# Varying a minibinder against a bacterial SpoVG family protein

The surface this binder covers, on a bacterial SpoVG family protein, is made of several strands, their adjoining loops and the side of a helix near the C-terminus. The 93-residue minibinder meets it with two helices and the loop between them.

Target sequence: MKIQEITISEVQILPVRPRDGLVAFACCLLNSQISLNNIAVHVRPDGMDIRLVFPQTILPNGKKVNTFYPITKDAGEKIRHAIQEKYEELVSKMTEGNKHNR

Starting binder: SGMSDKELEELVRTEINAIMILMSMGKGSPESGHNYMMSKEEYRENLELHYRMLKQMERIAEKKSSKRAKKLLKILRELIRFIEEEMRRQAAQ

Computed backbone of the complex, before any changes:
Amino acid sequence: MKIQEITISEVQILPVRPRDGLVAFACCLLNSQISLNNIAVHVRPDGMDIRLVFPQTILPNGKKVNTFYPITKDAGEKIRHAIQEKYEELVSKMTEGNKHNR
Amino acid sequence: SGMSDKELEELVRTEINAIMILMSMGKGSPESGHNYMMSKEEYRENLELHYRMLKQMERIAEKKSSKRAKKLLKILRELIRFIEEEMRRQAAQ
Repeated sequence: MKIQEITISEVQILPVRPRDGLVAFACCLLNSQISLNNIAVHVRPDGMDIRLVFPQTILPNGKKVNTFYPITKDAGEKIRHAIQEKYEELVSKMTEGNKHNR
Repeated sequence: SGMSDKELEELVRTEINAIMILMSMGKGSPESGHNYMMSKEEYRENLELHYRMLKQMERIAEKKSSKRAKKLLKILRELIRFIEEEMRRQAAQ
């Protein structure tokens, strides 16, 4: 059995007003063929890395289930790394002016 | 600031995409991230956030004299008018 690696591309970031660790939403393309949308981006209180929360739907019984999520460590890390790289690039450019005041 | 024309253009392109995503989440959310749904109050707050980001980019573009920066400034002013109209629409609800 051959395990095919994924590629993540076309990452787009929506920064939002920070709330409970949430700092952005992201979308991207899986293998240039499938759009992954509404991925919540959280900053950990103690870390420099982001944590992703994949979208969920609420079943009639009130339980929440993910609509999509990575099921392997490698897939999850590739998605997280691609989003983190784009998020950090955006934040860096957005704060460029503030460096002069500090 | 020390931002290059190319860097400013990339930021403007990113902001266009961000505003499109924001409005999709605020006006209708069939995929609605049932773990997170943007309330009308959150939508209004994030419209304000992105309005302020556009105004910052406008100030940067205004200080530049290149042809590329002048083109970006026109785009920024159109986006600002667009988001101002949406902000007014949300305030009327």

All structures and binding effects here are computed predictions, not measurements. Mutations are always in the binder, and each variant is compared with the parent sequence, the best design up to that point.

## Variant 1

Asn17Ala, Glu42Asn and His50Thr together are predicted to weaken binding sharply. In the parent, Asn17 rests against target Gln12, Glu42 forms a salt bridge with target Arg19, and His50 lies against target Leu14 and Pro15, hydrogen-bonding to the proline's backbone. The variant has no reliable pose, and the blame cannot be apportioned.

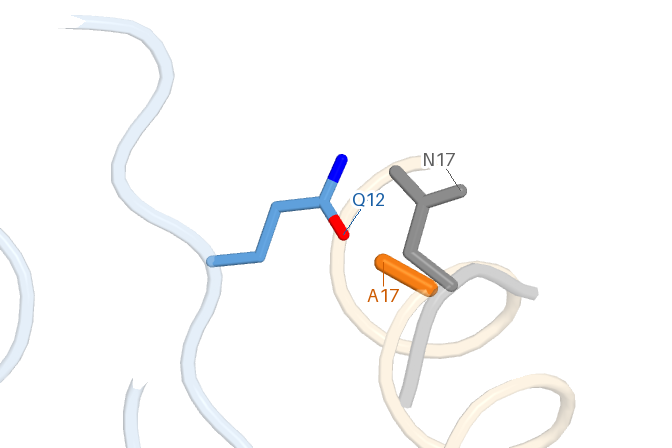
Asn17Ala near target Gln12, overlaid on the parent's pose, with the old side chain gray, the new one orange and target residues blue. These views use one predicted model apiece and draw its polar contacts as dashes; the description keeps to bonds found in a majority of the models.

## Variant 2

His50Asn alone is predicted to weaken binding greatly, leaving no trustworthy complex. Asparagine can donate a hydrogen bond, but it is shorter and has no ring, so it probably cannot reproduce histidine's fit against target Leu14 and Pro15.

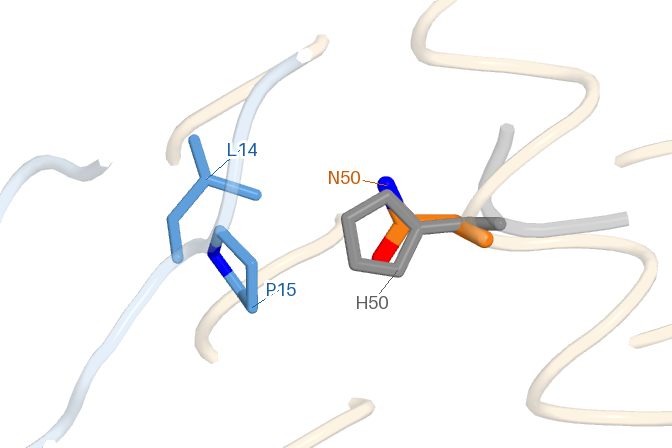
His50Asn beside target Leu14 and Pro15.

## Variant 3

Combining Leu11Asn, Met25Leu and Asn46Ser is predicted to weaken binding severely. The parent's Leu11 grazes target Leu90 and Met94, Met25 meets target Phe25, and Asn46 touches target Val16 while hydrogen-bonding to the Arg17 backbone. Serine may be too short for that bond, but the pose is uncertain and no mutation is isolated.

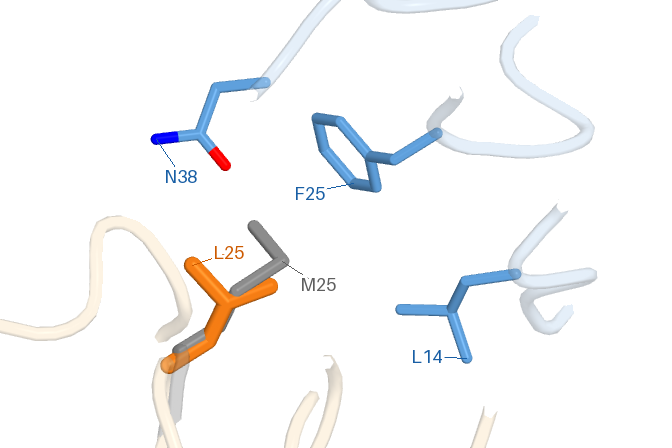
Met25Leu overlaid on the parent's pose, near target Leu14, Phe25 and Asn38.

## Variant 4

With His50Val, binding is predicted to be much weaker, and the model finds no dependable placement. Valine offers a greasy surface but no side-chain hydrogen bond to target Pro15. Together with the asparagine result, this suggests the site needs both histidine's shape and its polarity.

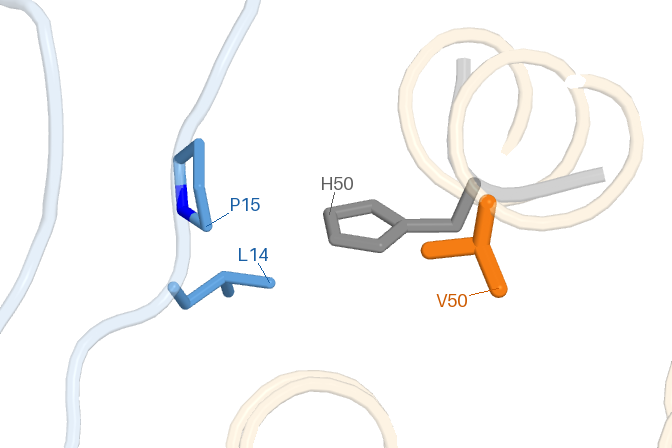
His50Val next to target Leu14 and Pro15.

## Variant 5

Glu10Asp, Ala18Gly and Glu45Tyr are jointly predicted to weaken binding drastically. Glu10 and Glu45 only brush target Lys93 and Arg17, respectively, whereas Ala18 sits against target Leu14. Glycine removes that methyl group and tends to loosen helices, a possible cause that the unresolved pose cannot confirm.

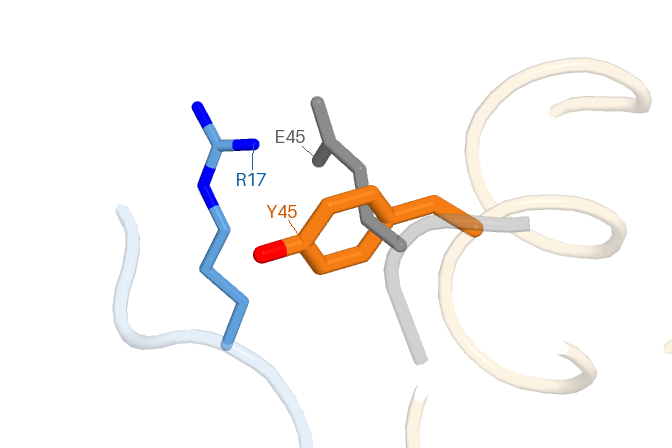
Glu45Tyr near target Arg17.

## Variant 6

Thr14Gln, Glu15Phe and Met20Arg are predicted to strengthen binding greatly. Gln14 settles against target Leu90, which threonine only skimmed. Glu15 had no lasting partner, but Phe15 reaches target Pro15, Leu90 and Met94, a nonpolar patch well suited to an aromatic ring. Position 20 stays out of contact, and binder Leu11 now meets target Lys93.

Filling the patch is a plausible source of the gain, though Phe15 is not tested alone. This variant becomes the parent sequence.

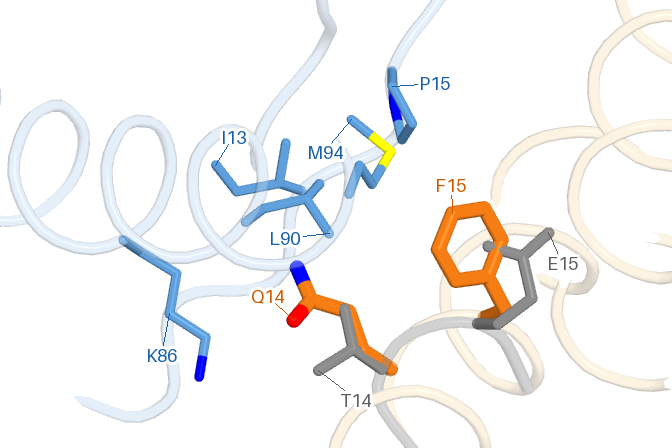
Thr14Gln and Glu15Phe with target Ile13, Pro15, Lys86, Leu90 and Met94.

## Variant 7

Leu49Ile is predicted to weaken binding. Leucine lies against target Val16, while isoleucine contacts target Arg17 instead, and binder Phe15 loses touch with target Pro15. Branching closer to the backbone seems to fit this loop less well, so Leu49 stays.

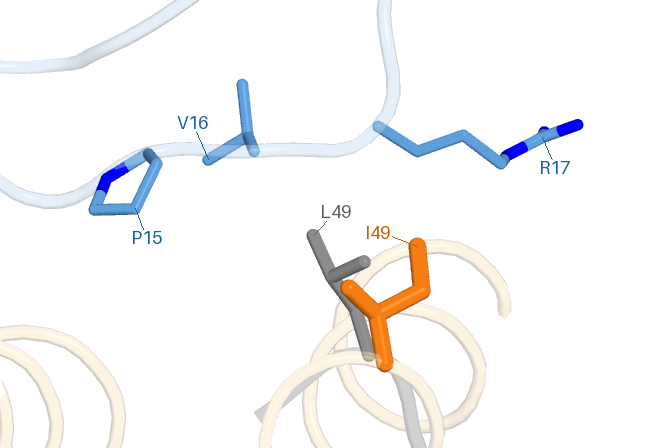
Leu49Ile beside target Pro15, Val16 and Arg17.

## Variant 8

For Ala18Leu, Leu22Arg and Asn46Lys, the prediction is far weaker binding, with no credible pose. Ala18 and Leu22 both touch target Leu14, where extra bulk or a buried charge could be costly. Lys46 would also replace a backbone hydrogen-bonding partner with a positive charge near target Arg17. Any of these could be responsible.

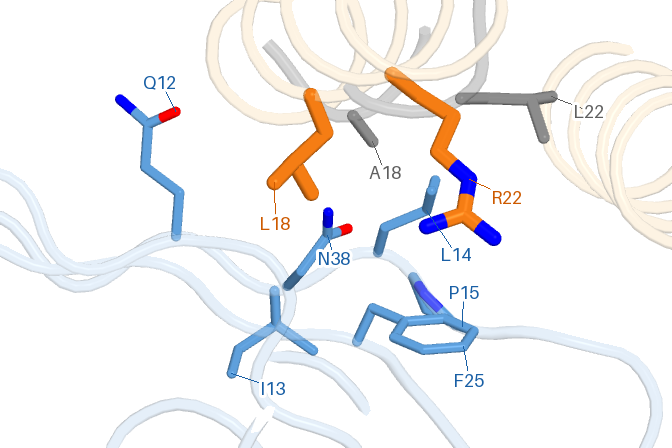
Ala18Leu and Leu22Arg among target Gln12, Ile13, Leu14, Pro15, Phe25 and Asn38.

## Variant 9

Ile21Met is predicted to strengthen binding. Isoleucine contacts only target Leu14; methionine keeps that contact and extends to target Ala26 and Cys27. Its longer, flexible chain probably covers the strand surface more completely. Met21 joins the parent sequence.

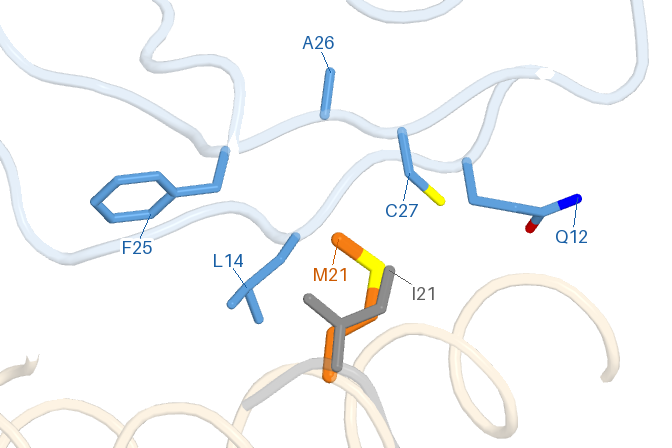
Ile21Met with target Gln12, Leu14, Phe25, Ala26 and Cys27.

## Variant 10

Ser24Ala leaves predicted binding essentially unchanged. Neither side chain holds a contact with the target. A salt bridge appears between binder Glu45 and target Arg19 without evident benefit, and Ser24 is retained.

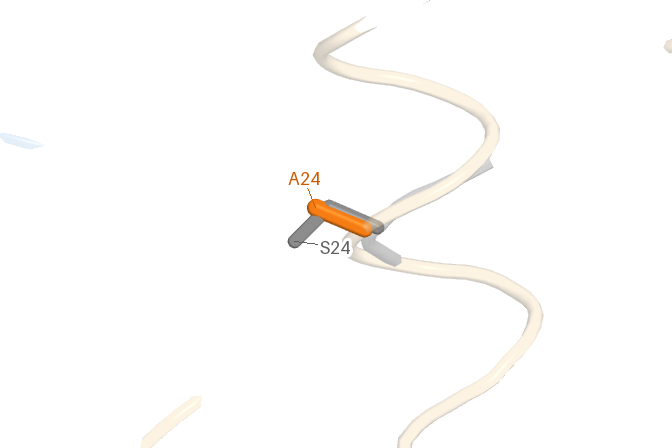
Ser24Ala, with no target residue near enough to draw.

## Variant 11

Glu10Gln, Leu22Trp and Leu49Asp are predicted to weaken binding heavily, and the complex becomes uncertain. Glu10, though near target Glu89, makes a salt bridge with target Lys93 that glutamine cannot. Tryptophan may crowd target Leu14, and aspartate is a poor substitute for leucine against target Val16. Their effects cannot be separated.

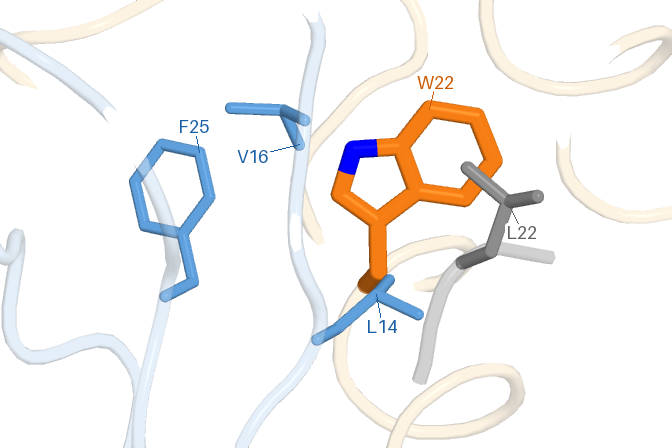
Leu22Trp near target Leu14, Val16 and Phe25.

## Variant 12

Gln14Glu, Glu42Asp and Gln56Met are predicted to strengthen binding. Position 14 gives up a hydrogen bond to the target's Ile13 backbone, keeps its contact with target Leu90 and gains salt bridges to target Lys86 and Lys93. These may outweigh repulsion from nearby target Glu89. Asp42 preserves the bridge to target Arg19.

Met56 trades a hydrogen bond with target Asn98 for contact with target Gly97 and Asn101, and binder Ile60 also reaches Gly97. Binder Asn17 loses a hydrogen bond to target Gln12, while binder His50 and Met53 ease away from target Pro15. All three mutations enter the parent sequence, sharing the credit.

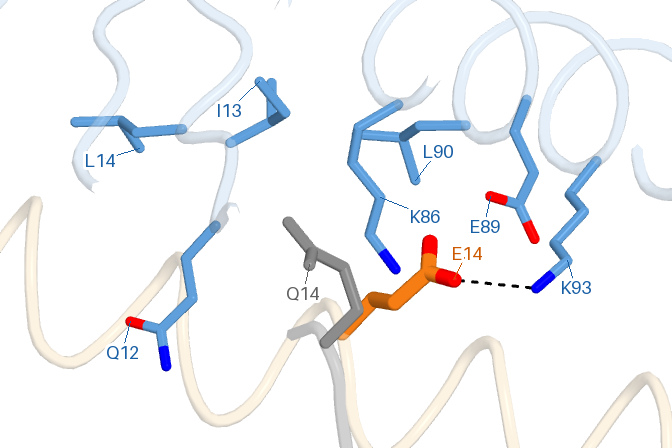
Gln14Glu with nearby target residues, including Ile13, Lys86, Glu89, Leu90 and Lys93.

## Variant 13

Arg52Ala has no appreciable effect on predicted binding. It removes a positive charge near target Arg17, which binder Glu45 and Leu49 now engage through a backbone hydrogen bond and packing, respectively. The repulsion apparently costs little, and Arg52 stays.

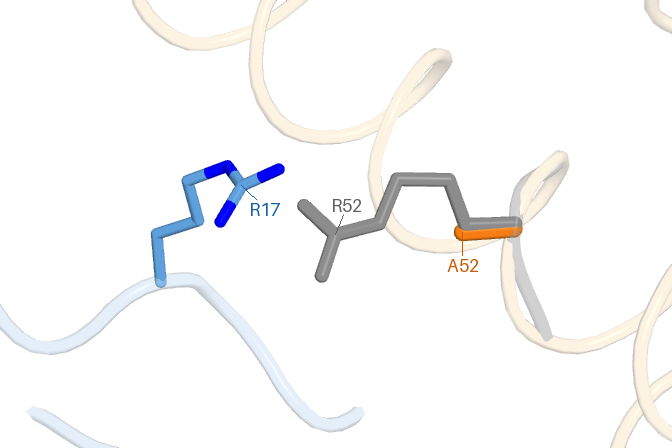
Arg52Ala near target Arg17.

## Variant 14

Ser24Ala, now on the updated parent sequence, is predicted to neither strengthen nor weaken binding. The position still has no stable target partner, and serine is kept.

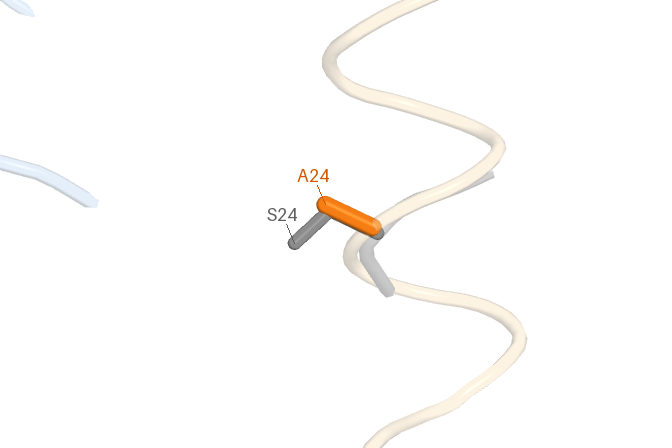
Ser24Ala, without any target residue within drawing distance.

## Variant 15

Ala18Val, Asn35Leu and Ile60Gly are predicted to weaken binding. Position 18 shifts from target Leu14 to Pro15, which binder Phe15 loses and His50 regains. Both Gly60 and binder Met56 lose contact with target Gly97. Leu35 gains packing against target Pro55 and Gln56, but the losses along both binder helices seem to matter more. The parent is unchanged.

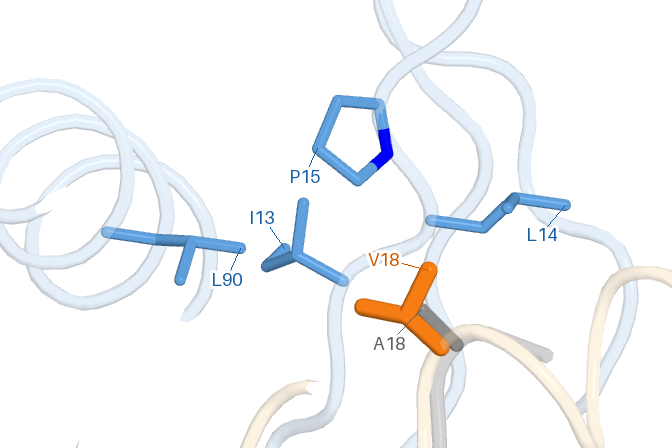
Ala18Val among target Ile13, Leu14, Pro15 and Leu90.

## Variant 16

With Glu45Ala, predicted binding holds steady. Alanine still touches target Arg17 but cannot form glutamate's salt bridge with target Arg19. That bridge looks dispensable, perhaps because binder Asp42 also pairs with Arg19. Glu45 remains.

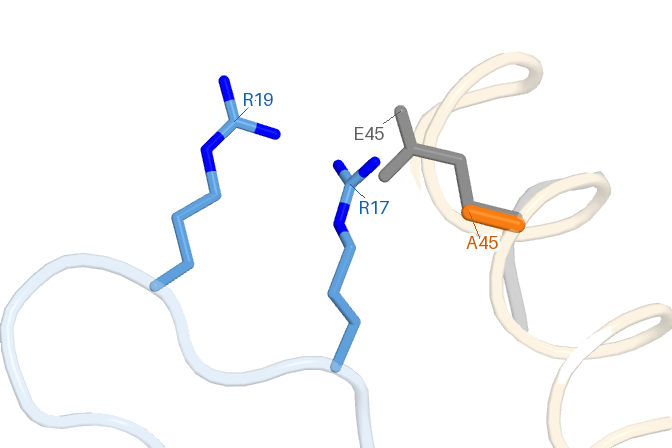
Glu45Ala beside target Arg17 and Arg19.

## Variant 17

Glu14Ile, His50Glu and Arg59Val are predicted to weaken binding substantially. Ile14 keeps contact with target Leu90 but forfeits the bridges to target Lys86 and Lys93. Glu50 loses the hydrogen bond to target Pro15 and makes only glancing contact. New packing of Val59 against target Asn101, and of binder Met56 against target Asn98, does not compensate. Earlier results make the loss of His50 a likely contributor.

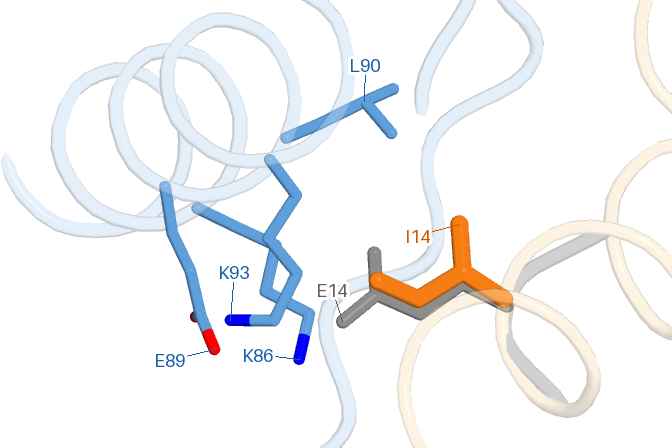
Glu14Ile with target Lys86, Glu89, Leu90 and Lys93.

## Variant 18

Ala18Ser, Asp42Gln and Ile60Met together leave predicted binding about level. Ser18 touches target Leu14 more lightly than alanine, Gln42 leans on target Arg19 without a salt bridge, and Met60 still covers target Gly97. Binder Met3 and Met56 pick up target Lys93 and Asn98, respectively, so gains may offset losses. None of the mutations is kept.

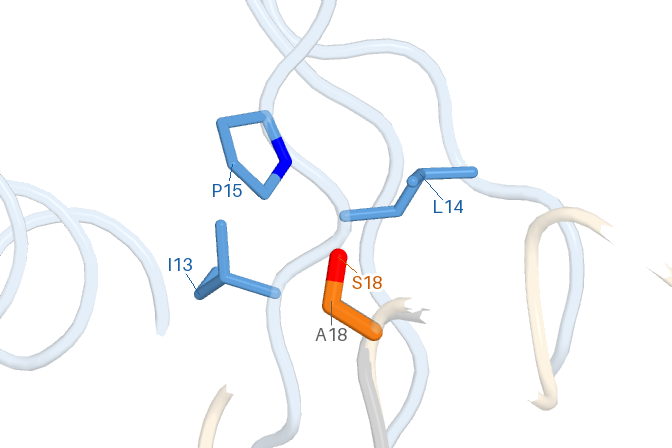
Ala18Ser near target Ile13, Leu14 and Pro15.

## Variant 19

Arg59Thr is predicted to make little difference to binding. Both side chains merely skirt target Asn101, suggesting a peripheral position. Arg59 is retained.

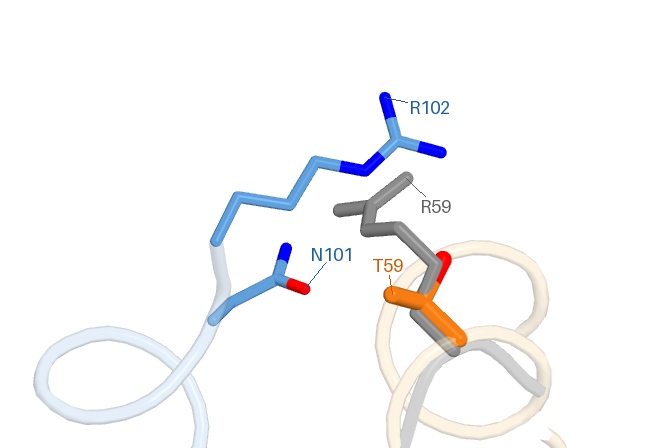
Arg59Thr near target Asn101 and Arg102.

## The final design

The best design is variant 12, which has a confidently modelled interface and is predicted to bind far more strongly than the start. It carries Thr14Glu, Glu15Phe, Met20Arg, Ile21Met, Glu42Asp and Gln56Met.

Final binder: SGMSDKELEELVREFINAIRMLMSMGKGSPESGHNYMMSKEDYRENLELHYRMLKMMERIAEKKSSKRAKKLLKILRELIRFIEEEMRRQAAQ

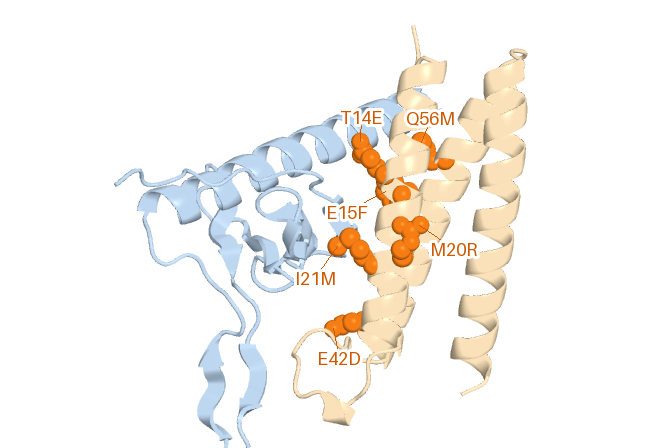
The final complex, with the target pale blue, the binder pale orange and side chains that differ from the start as orange spheres.

## What this target wants from a binder

The predictions favor nonpolar coverage of the target's strands and adjacent helix. Binder Phe15 spans target Pro15 and Met94, while Met21 reaches from target Leu14 to Ala26 and Cys27. Binder Ala18 and Leu22 flank target Leu14, Met25 meets target Phe25, Leu49 covers target Val16, and Met53, Met56 and Ile60 follow the target helix.

Two polar binder residues grip the target's backbone: His50 at Pro15 and Asn46 at Arg17. Acidic side chains at binder positions 10 and 14 complement the target helix's lysines. Those at 42 and 45 pair with target Arg19, although either bridge appears expendable while the other acid remains. Binder positions 24, 52 and 59 tolerate the substitutions tried.

The predictions argue most clearly against replacing His50, and also against isoleucine at 49. With less certainty, because these mutations come in groups, they disfavor glycine or larger hydrophobic residues at 18, bulk or charge at 22, charge at 49, replacing Asn46 and removing the side chain at 60.